A Minibinder for the Kinase RsbW

The target was the serine/threonine-protein kinase RsbW from Pseudonocardiaceae: MTVSPSEPAMAEQTFVPAPIEVRVSANAAHLSVVRAVAADLAMREDFDLDSIADLKLAVDEACSTLIGIASPGAALSCRFSPTAGRVVVDVSVLAEEPHEPKRDTFGWRVLSTLADEVTASTTPSDNGKHLVRIELSKASGTVVGA

The starting binder had 75 residues: MKVKYEDITLLMIRPLNKNNPEIPVEDIDFDYDEFQEKEVNGFEDDDDIERLYGSLLINGKEYLGVFRGRKVVEQ

The predicted pose of the binder on its target:
Amino acid sequence: MTVSPSEPAMAEQTFVPAPIEVRVSANAAHLSVVRAVAADLAMREDFDLDSIADLKLAVDEACSTLIGIASPGAALSCRFSPTAGRVVVDVSVLAEEPHEPKRDTFGWRVLSTLADEVTASTTPSDNGKHLVRIELSKASGTVVGA
Amino acid sequence: MKVKYEDITLLMIRPLNKNNPEIPVEDIDFDYDEFQEKEVNGFEDDDDIERLYGSLLINGKEYLGVFRGRKVVEQ
């Protein structure tokens, strides 16, 4: 039996597939790996070439921002959540200060131009450090030119 | 030591306000030196090829330009 004309009745939880996580040292030298994962997931979600390029650049910008504030020796965590026609990317580092990316900068405008939605947050973490997070999302290019 | 870029090629143009019209990259004749808020952001797979960003005004509207350029280190 392969067809479910309604949602699976046994699933009471929100259907959230486990994110794909890439964890690297917070260093620009590793961003090519992060970009490769973003591109592959966007291709699987049937993104057009322009939307793939936009997502890759947005991921670059978000990660570069966080690398600039990361604590010495910190890791950059990149979590990718592909869902029907959309990719959500959640990037984070541990930082010494609870500084969020400023919204009045060119970098923030770049993020907002390339991604459909962008948010940032900071939460306390162990040892007086702070988890600084940027979340962005991009839909497939099915609406490009509309 | 000074850093310069050669063989600069425009890869993308995007309106910085999504309500503004898209412009095909092949329809634009511009000079990287005329861009504002220039940044180096990201690396290509080749060691000396870098991604360059800048903003520019086209018909009074602000656009993001994304370029690639070959880095040349002099002295």

The site was largely helical. The target offered hydrophobic surface at L57, F106 and V110, acidic side chains at D50, D54, D60 and E61, and basic ones at R35 and R109. The binder faced it with four strands and their loops. All structures and binding changes were computed, and none was measured in a laboratory. Each design was made from, and compared with, the best sequence up to that point, called the parent sequence.

1. The bottom line on R14I/E39D/F43Y was much poorer predicted binding. In the parent, strand residue R14 formed a salt bridge with target D54, E39 lay against target F106, and loop residue F43 grazed target A28 and R35. The variant could not be placed reliably. Isoleucine cannot keep a salt bridge, but any of the three replacements might have contributed.

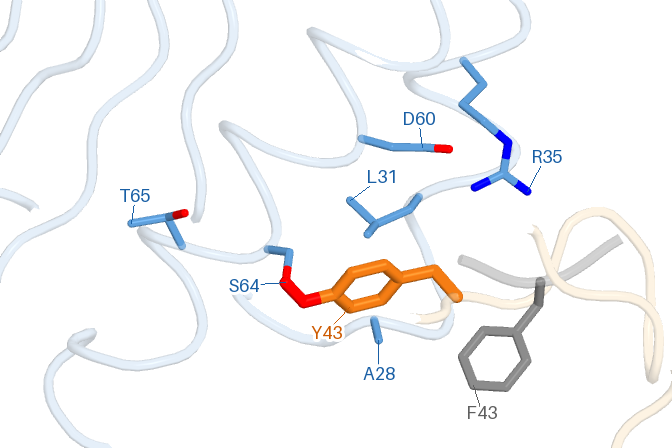
F43Y is shown with target A28, R35 and D60, with the old side chain gray, the new one orange and target residues blue. Each close-up shows one of several predicted models, with close polar atoms joined by dashes; the text counts only contacts that most of the models share.

2. Carrying E37F, the binder was predicted to attach less firmly. E37, on the third strand, had rested against target F106. Although two aromatic rings can pack well together, no dependable binding arrangement emerged, suggesting that glutamate's charge or flexibility suited this position better.

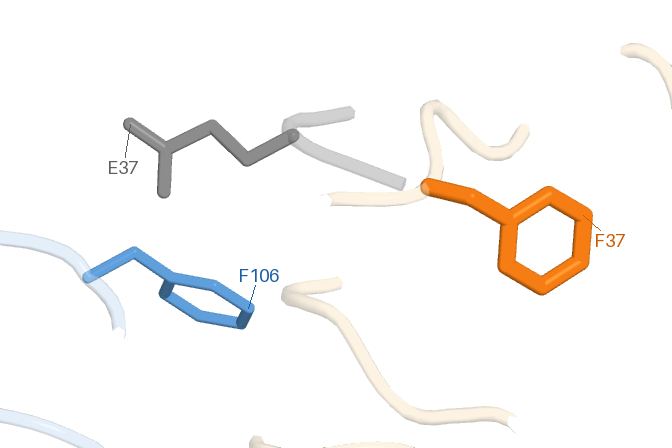
E37F is overlaid on the parent's pose beside target F106.

3. With M12E/E39K/G54S in place, modelled binding was weaker. Among these strand residues, M12 had packed against target L57, while E39 and, marginally, G54 met target F106. The new geometry was uncertain. Putting a charge beside leucine may have been costly, though that replacement was not tested alone.

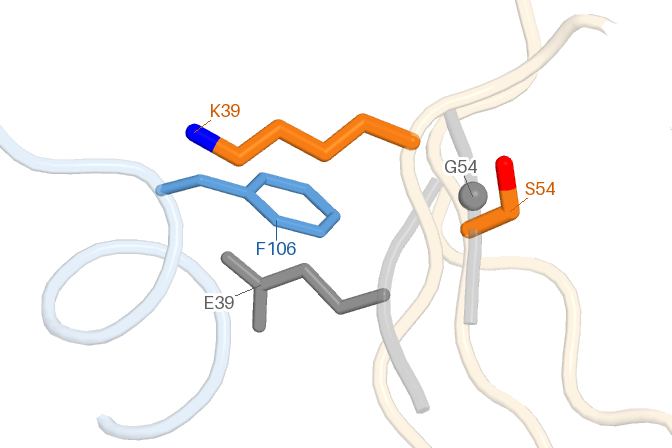
E39K and G54S are overlaid on the parent's pose near target F106.

4. For D46E, the result was poorer predicted binding. This loop position had no consistent contact with the target, and the variant found no convincing placement. The contacts did not explain why one extra methylene group mattered.

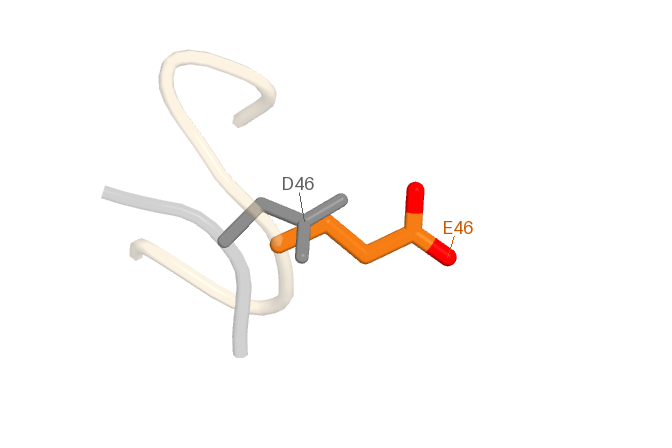
D46E is overlaid on the parent's pose, with no target residue close enough to draw.

5. Carrying R14N, the binder was expected to attach far less firmly. The parent's salt bridge to target D54 gave way to a complex that could not be modelled with confidence. Asparagine is short and neutral, so this single replacement suggested that arginine's reach and charge mattered, consistent with the first design.

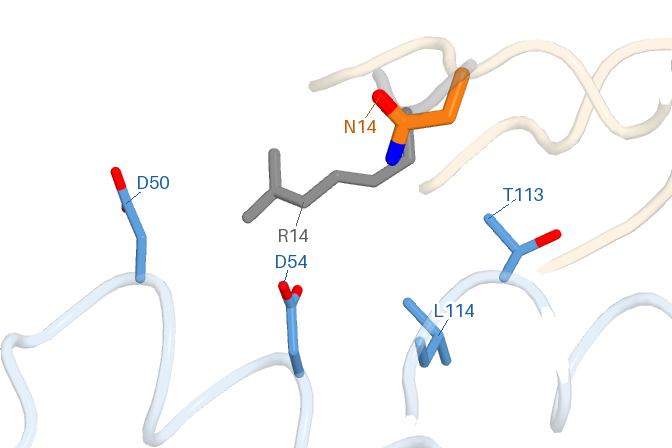
R14N is shown with target D50, D54, T113 and L114.

6. With P15N/Y53K, predicted binding was weaker than for the parent sequence. Loop residue P15 had brushed target T113, and Y53, on the fourth strand, had covered target F106 and V110. The variant's placement was unresolved, but lysine was plausibly a poor substitute for a ring on this hydrophobic patch.

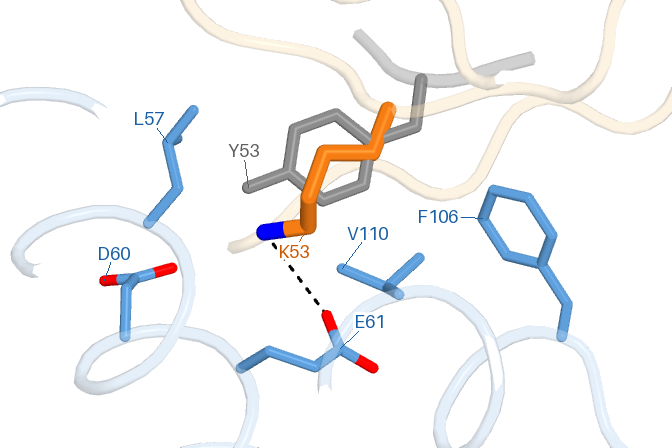
Y53K is shown with target L57, E61, F106 and V110.

7. The bottom line on L16F/E22P/F43Y was improved predicted binding. All three positions lay in loops. F16 kept leucine's contacts with target R109 and T113 and also reached target F106, which binder L64 no longer touched. Y43 packed against target D60 and made a backbone hydrogen bond with it, while position 22 remained without steady contact. Fuller aromatic packing may have helped, although no replacement was isolated. This design became the parent sequence.

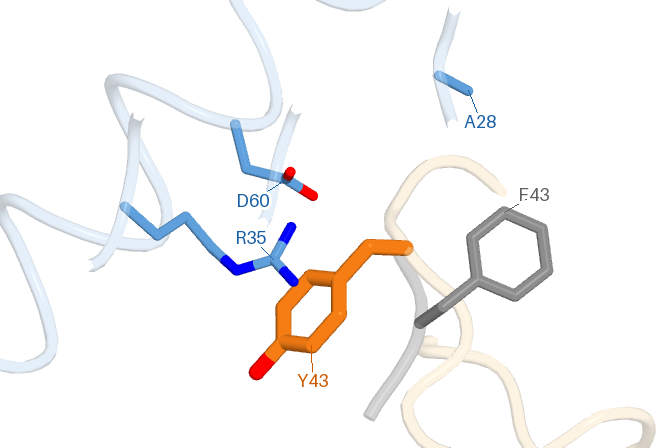
F43Y is shown with target A28, R35 and D60.

8. Carrying Y32E, the binder was predicted to hold less firmly. Neither residue at this loop position engaged the target steadily, so the effect was probably indirect. Binder M12 and R51 lost their packing against target L57, and K18 lost its salt bridge to target D116. New contacts from Y43 to target L57 and from Y53 to target E61 apparently did not compensate.

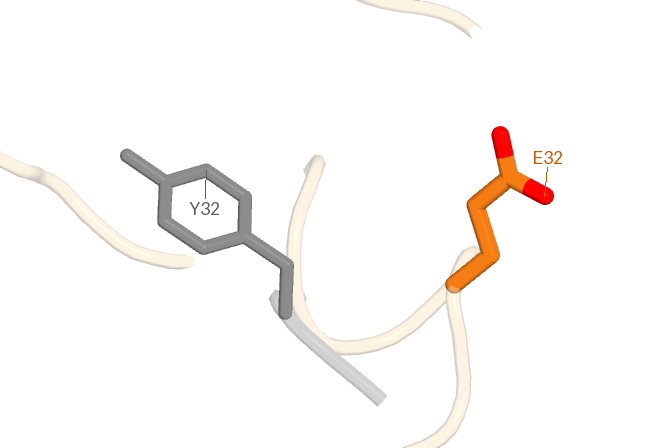
Y32E is shown with the parent overlaid on the new pose and no target residue close enough to draw.

9. With F35I in place, computed binding was stronger. This loop position made no lasting target contact before or after, and the only contact change was loss of the salt bridge from K18 to target D116. The contacts therefore left the gain unexplained. F35I was carried forward.

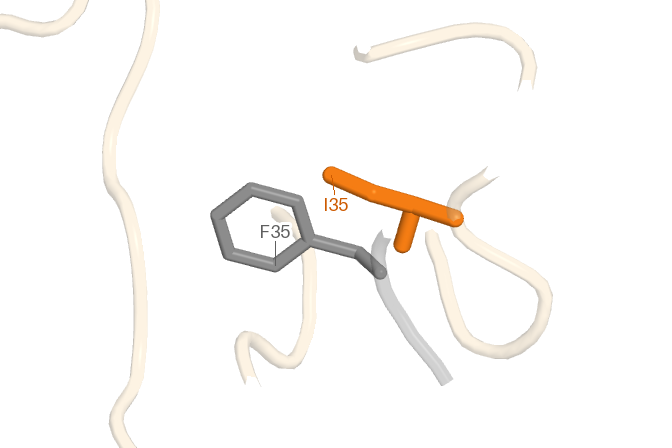
F35I is shown with no target residue in drawing range.

10. K18Y/E39V gave poorer predicted binding. Loop position 18 had no steady partner as either residue. On the third strand, V39 still touched target F106 and removed a like charge near target E61, but lacked glutamate's hydrogen bond to the backbone of target G107. That loss may have contributed, even as R14 gained a salt bridge to target D50.

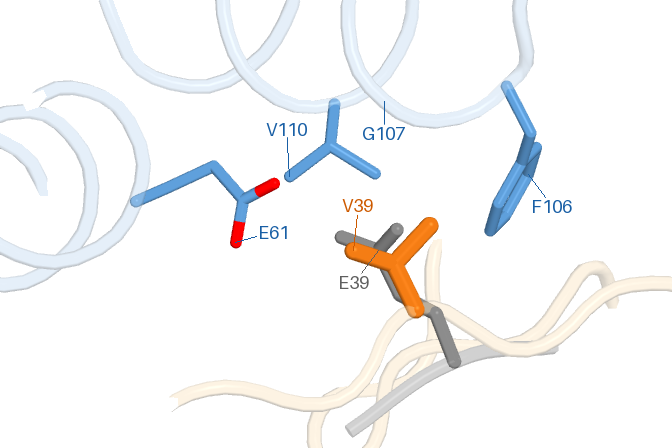
E39V is shown with target E61, F106, G107 and V110.

11. Carrying N41E/Y43F, the binder was expected to attach less firmly. Loop residue N41 had packed against and hydrogen-bonded to target E61, whereas E41 did neither, plausibly because the acids repelled each other. Y43, which in this parent touched target A28 and made a backbone hydrogen bond with target R35, gave way to a ring packed against target A28, L31 and D60. Binder E37 also lost a salt bridge to target R109. Either replacement could have been responsible.

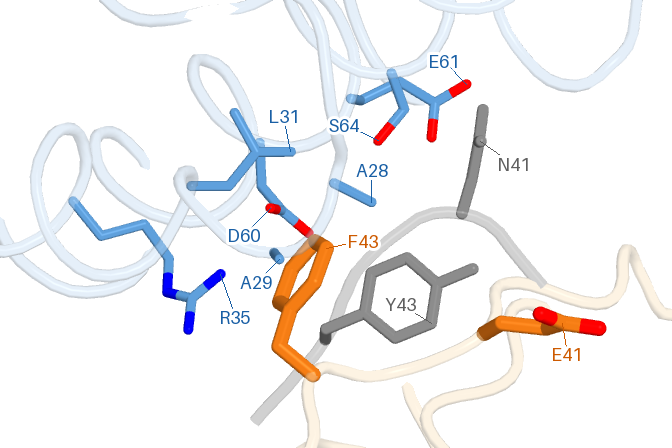
N41E and Y43F are shown with target A28, L31, R35, D60 and E61.

12. With M12R/E62R/L64I, modelled binding was far weaker. All three lay on strands. R12 traded packing against target L57 for a salt bridge to target D54, the charge reversal at 62 removed a salt bridge to target R109, and I64 lost leucine's contact with target L114. Binder E37 also parted from target R109. One new ion pair seemingly could not offset these losses.

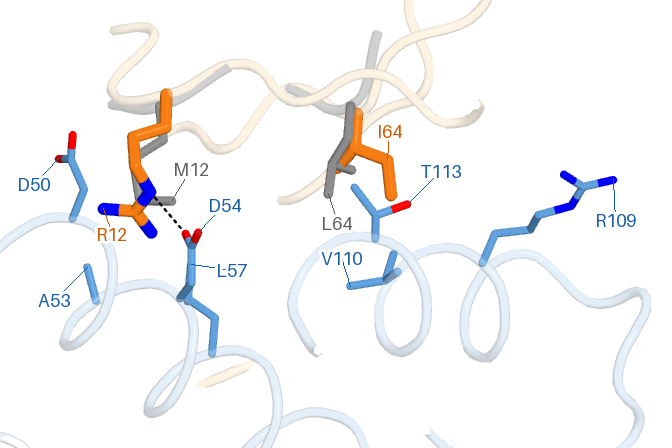
M12R and L64I are shown with target A53, D54, L57, V110 and T113.

13. The outcome for F16R/S55D was poorer predicted binding. R16 hydrogen-bonded to target T113 and the backbone of target R109, but gave up the ring's contact with target F106 and brought two positive charges together. Strand residue D55 kept serine's contact with target F106 and paired with target R109, which lost its bridge to binder E62. The added polar contacts may have been worth less than those they displaced.

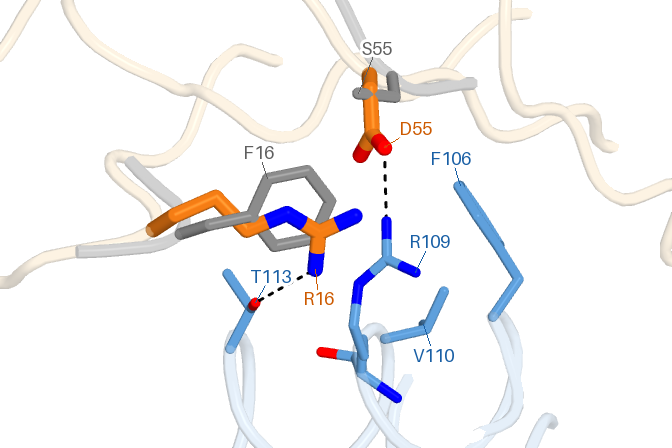
F16R and S55D are shown with target F106, R109, V110 and T113.

14. Carrying R51F/Y53W/G54M on its fourth strand, the binder was predicted to attach much less firmly. F51 lost arginine's packing against target L57. W53 kept target F106 and reached target L57 and E61, but left target V110, while M54, like glycine, only grazed target F106. Binder E37 lost both target F106 and R109, so the added bulk may have disturbed the sheet's fit.

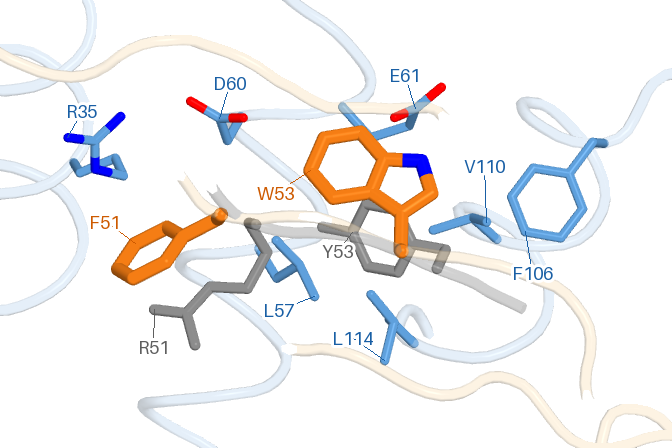
R51F and Y53W are shown with target L57, D60, E61, F106 and V110.

15. With R14H/E44K in place, computed binding was far weaker. H14 touched target L114 but made only a hydrogen bond to target D54 in place of the salt bridge, and loop position 44 lost its faint contact with target R35. The binder shifted, and E37 again lost its partners. The result fitted a need for arginine at 14, although E44K may have contributed.

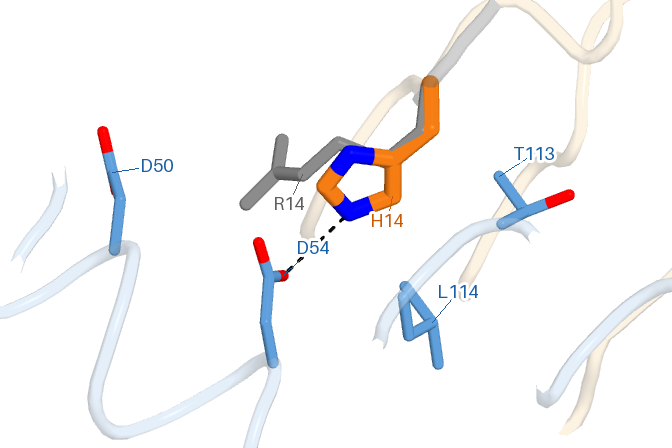
R14H is shown with target D50, D54, T113 and L114.

16. The bottom line on P15R/V66I was improved predicted binding. R15 only brushed target T113 and A146, while I66, on the fifth strand, kept valine's contact with target L57. R14 gained a salt bridge to target D50, although binder E39, N41 and Y53 each lost a contact. Better filling by isoleucine or a loop freed of proline could have explained the gain. Both replacements were carried forward.

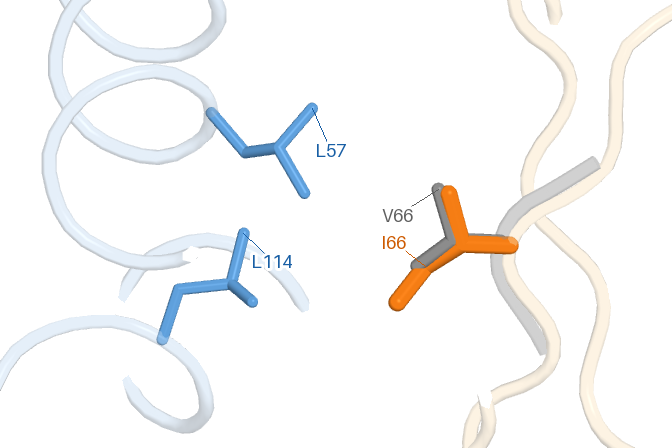
V66I is shown with target L57 and L114.

17. Carrying E44W, the binder was expected to attach far less firmly. E44 had lightly touched target R35, whereas W44 found no steady partner, and elsewhere Y53 gained contact with target L57. Losing an acid near arginine may have mattered, as it might have with E44K, but the contacts hardly explained so large a drop.

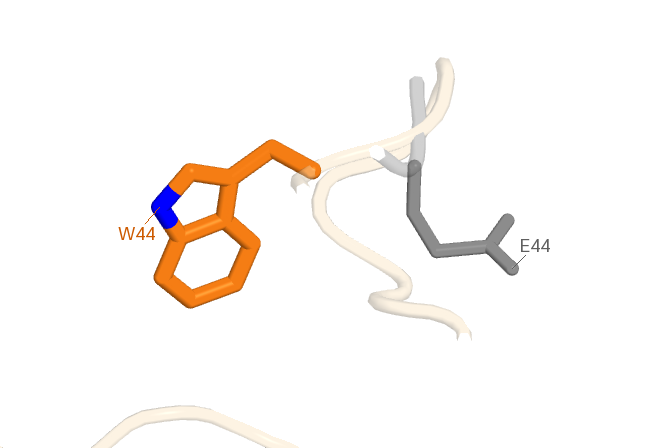
E44W is shown with the parent overlaid on the new pose and no target residue close enough to draw.

The best was design 16, which carried P15R/L16F/E22P/F35I/F43Y/V66I, had a confidently modelled interface and was predicted to bind far better than the start: MKVKYEDITLLMIRRFNKNNPPIPVEDIDFDYDEIQEKEVNGYEDDDDIERLYGSLLINGKEYLGIFRGRKVVEQ

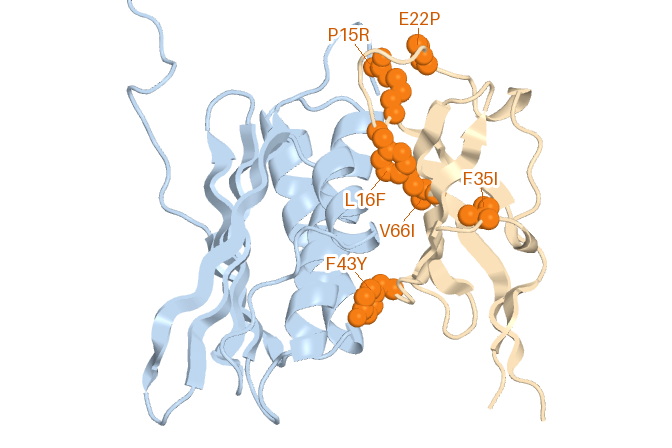
The final complex is shown with the target pale blue, the binder pale orange and side chains that differ from the start as orange spheres.

The predictions favored hydrophobic packing supported by complementary charges. On the binder, this meant aromatic F16 and Y53 and aliphatic L64 over the target helix from F106 to L114, M12 against target A53, I66 and the long R51 side chain against target L57, and Y43 against target A28. The favored polar partners were R14 for target D50 and D54, acidic E37 and E62 for target R109, D45 for target R35, and neutral N41 for target E61.

The predictions argued most clearly against shortening and neutralizing R14 or exchanging E37 or E44 for an aromatic residue. Less certainly, because the replacements came in groups, they disfavored charges at binder positions 12, 16 and 53, an acid at 41, a base at 62 and extra bulk on the fourth strand. They also favored keeping Y32, I35 and D46, even though none had shown a steady contact with the target.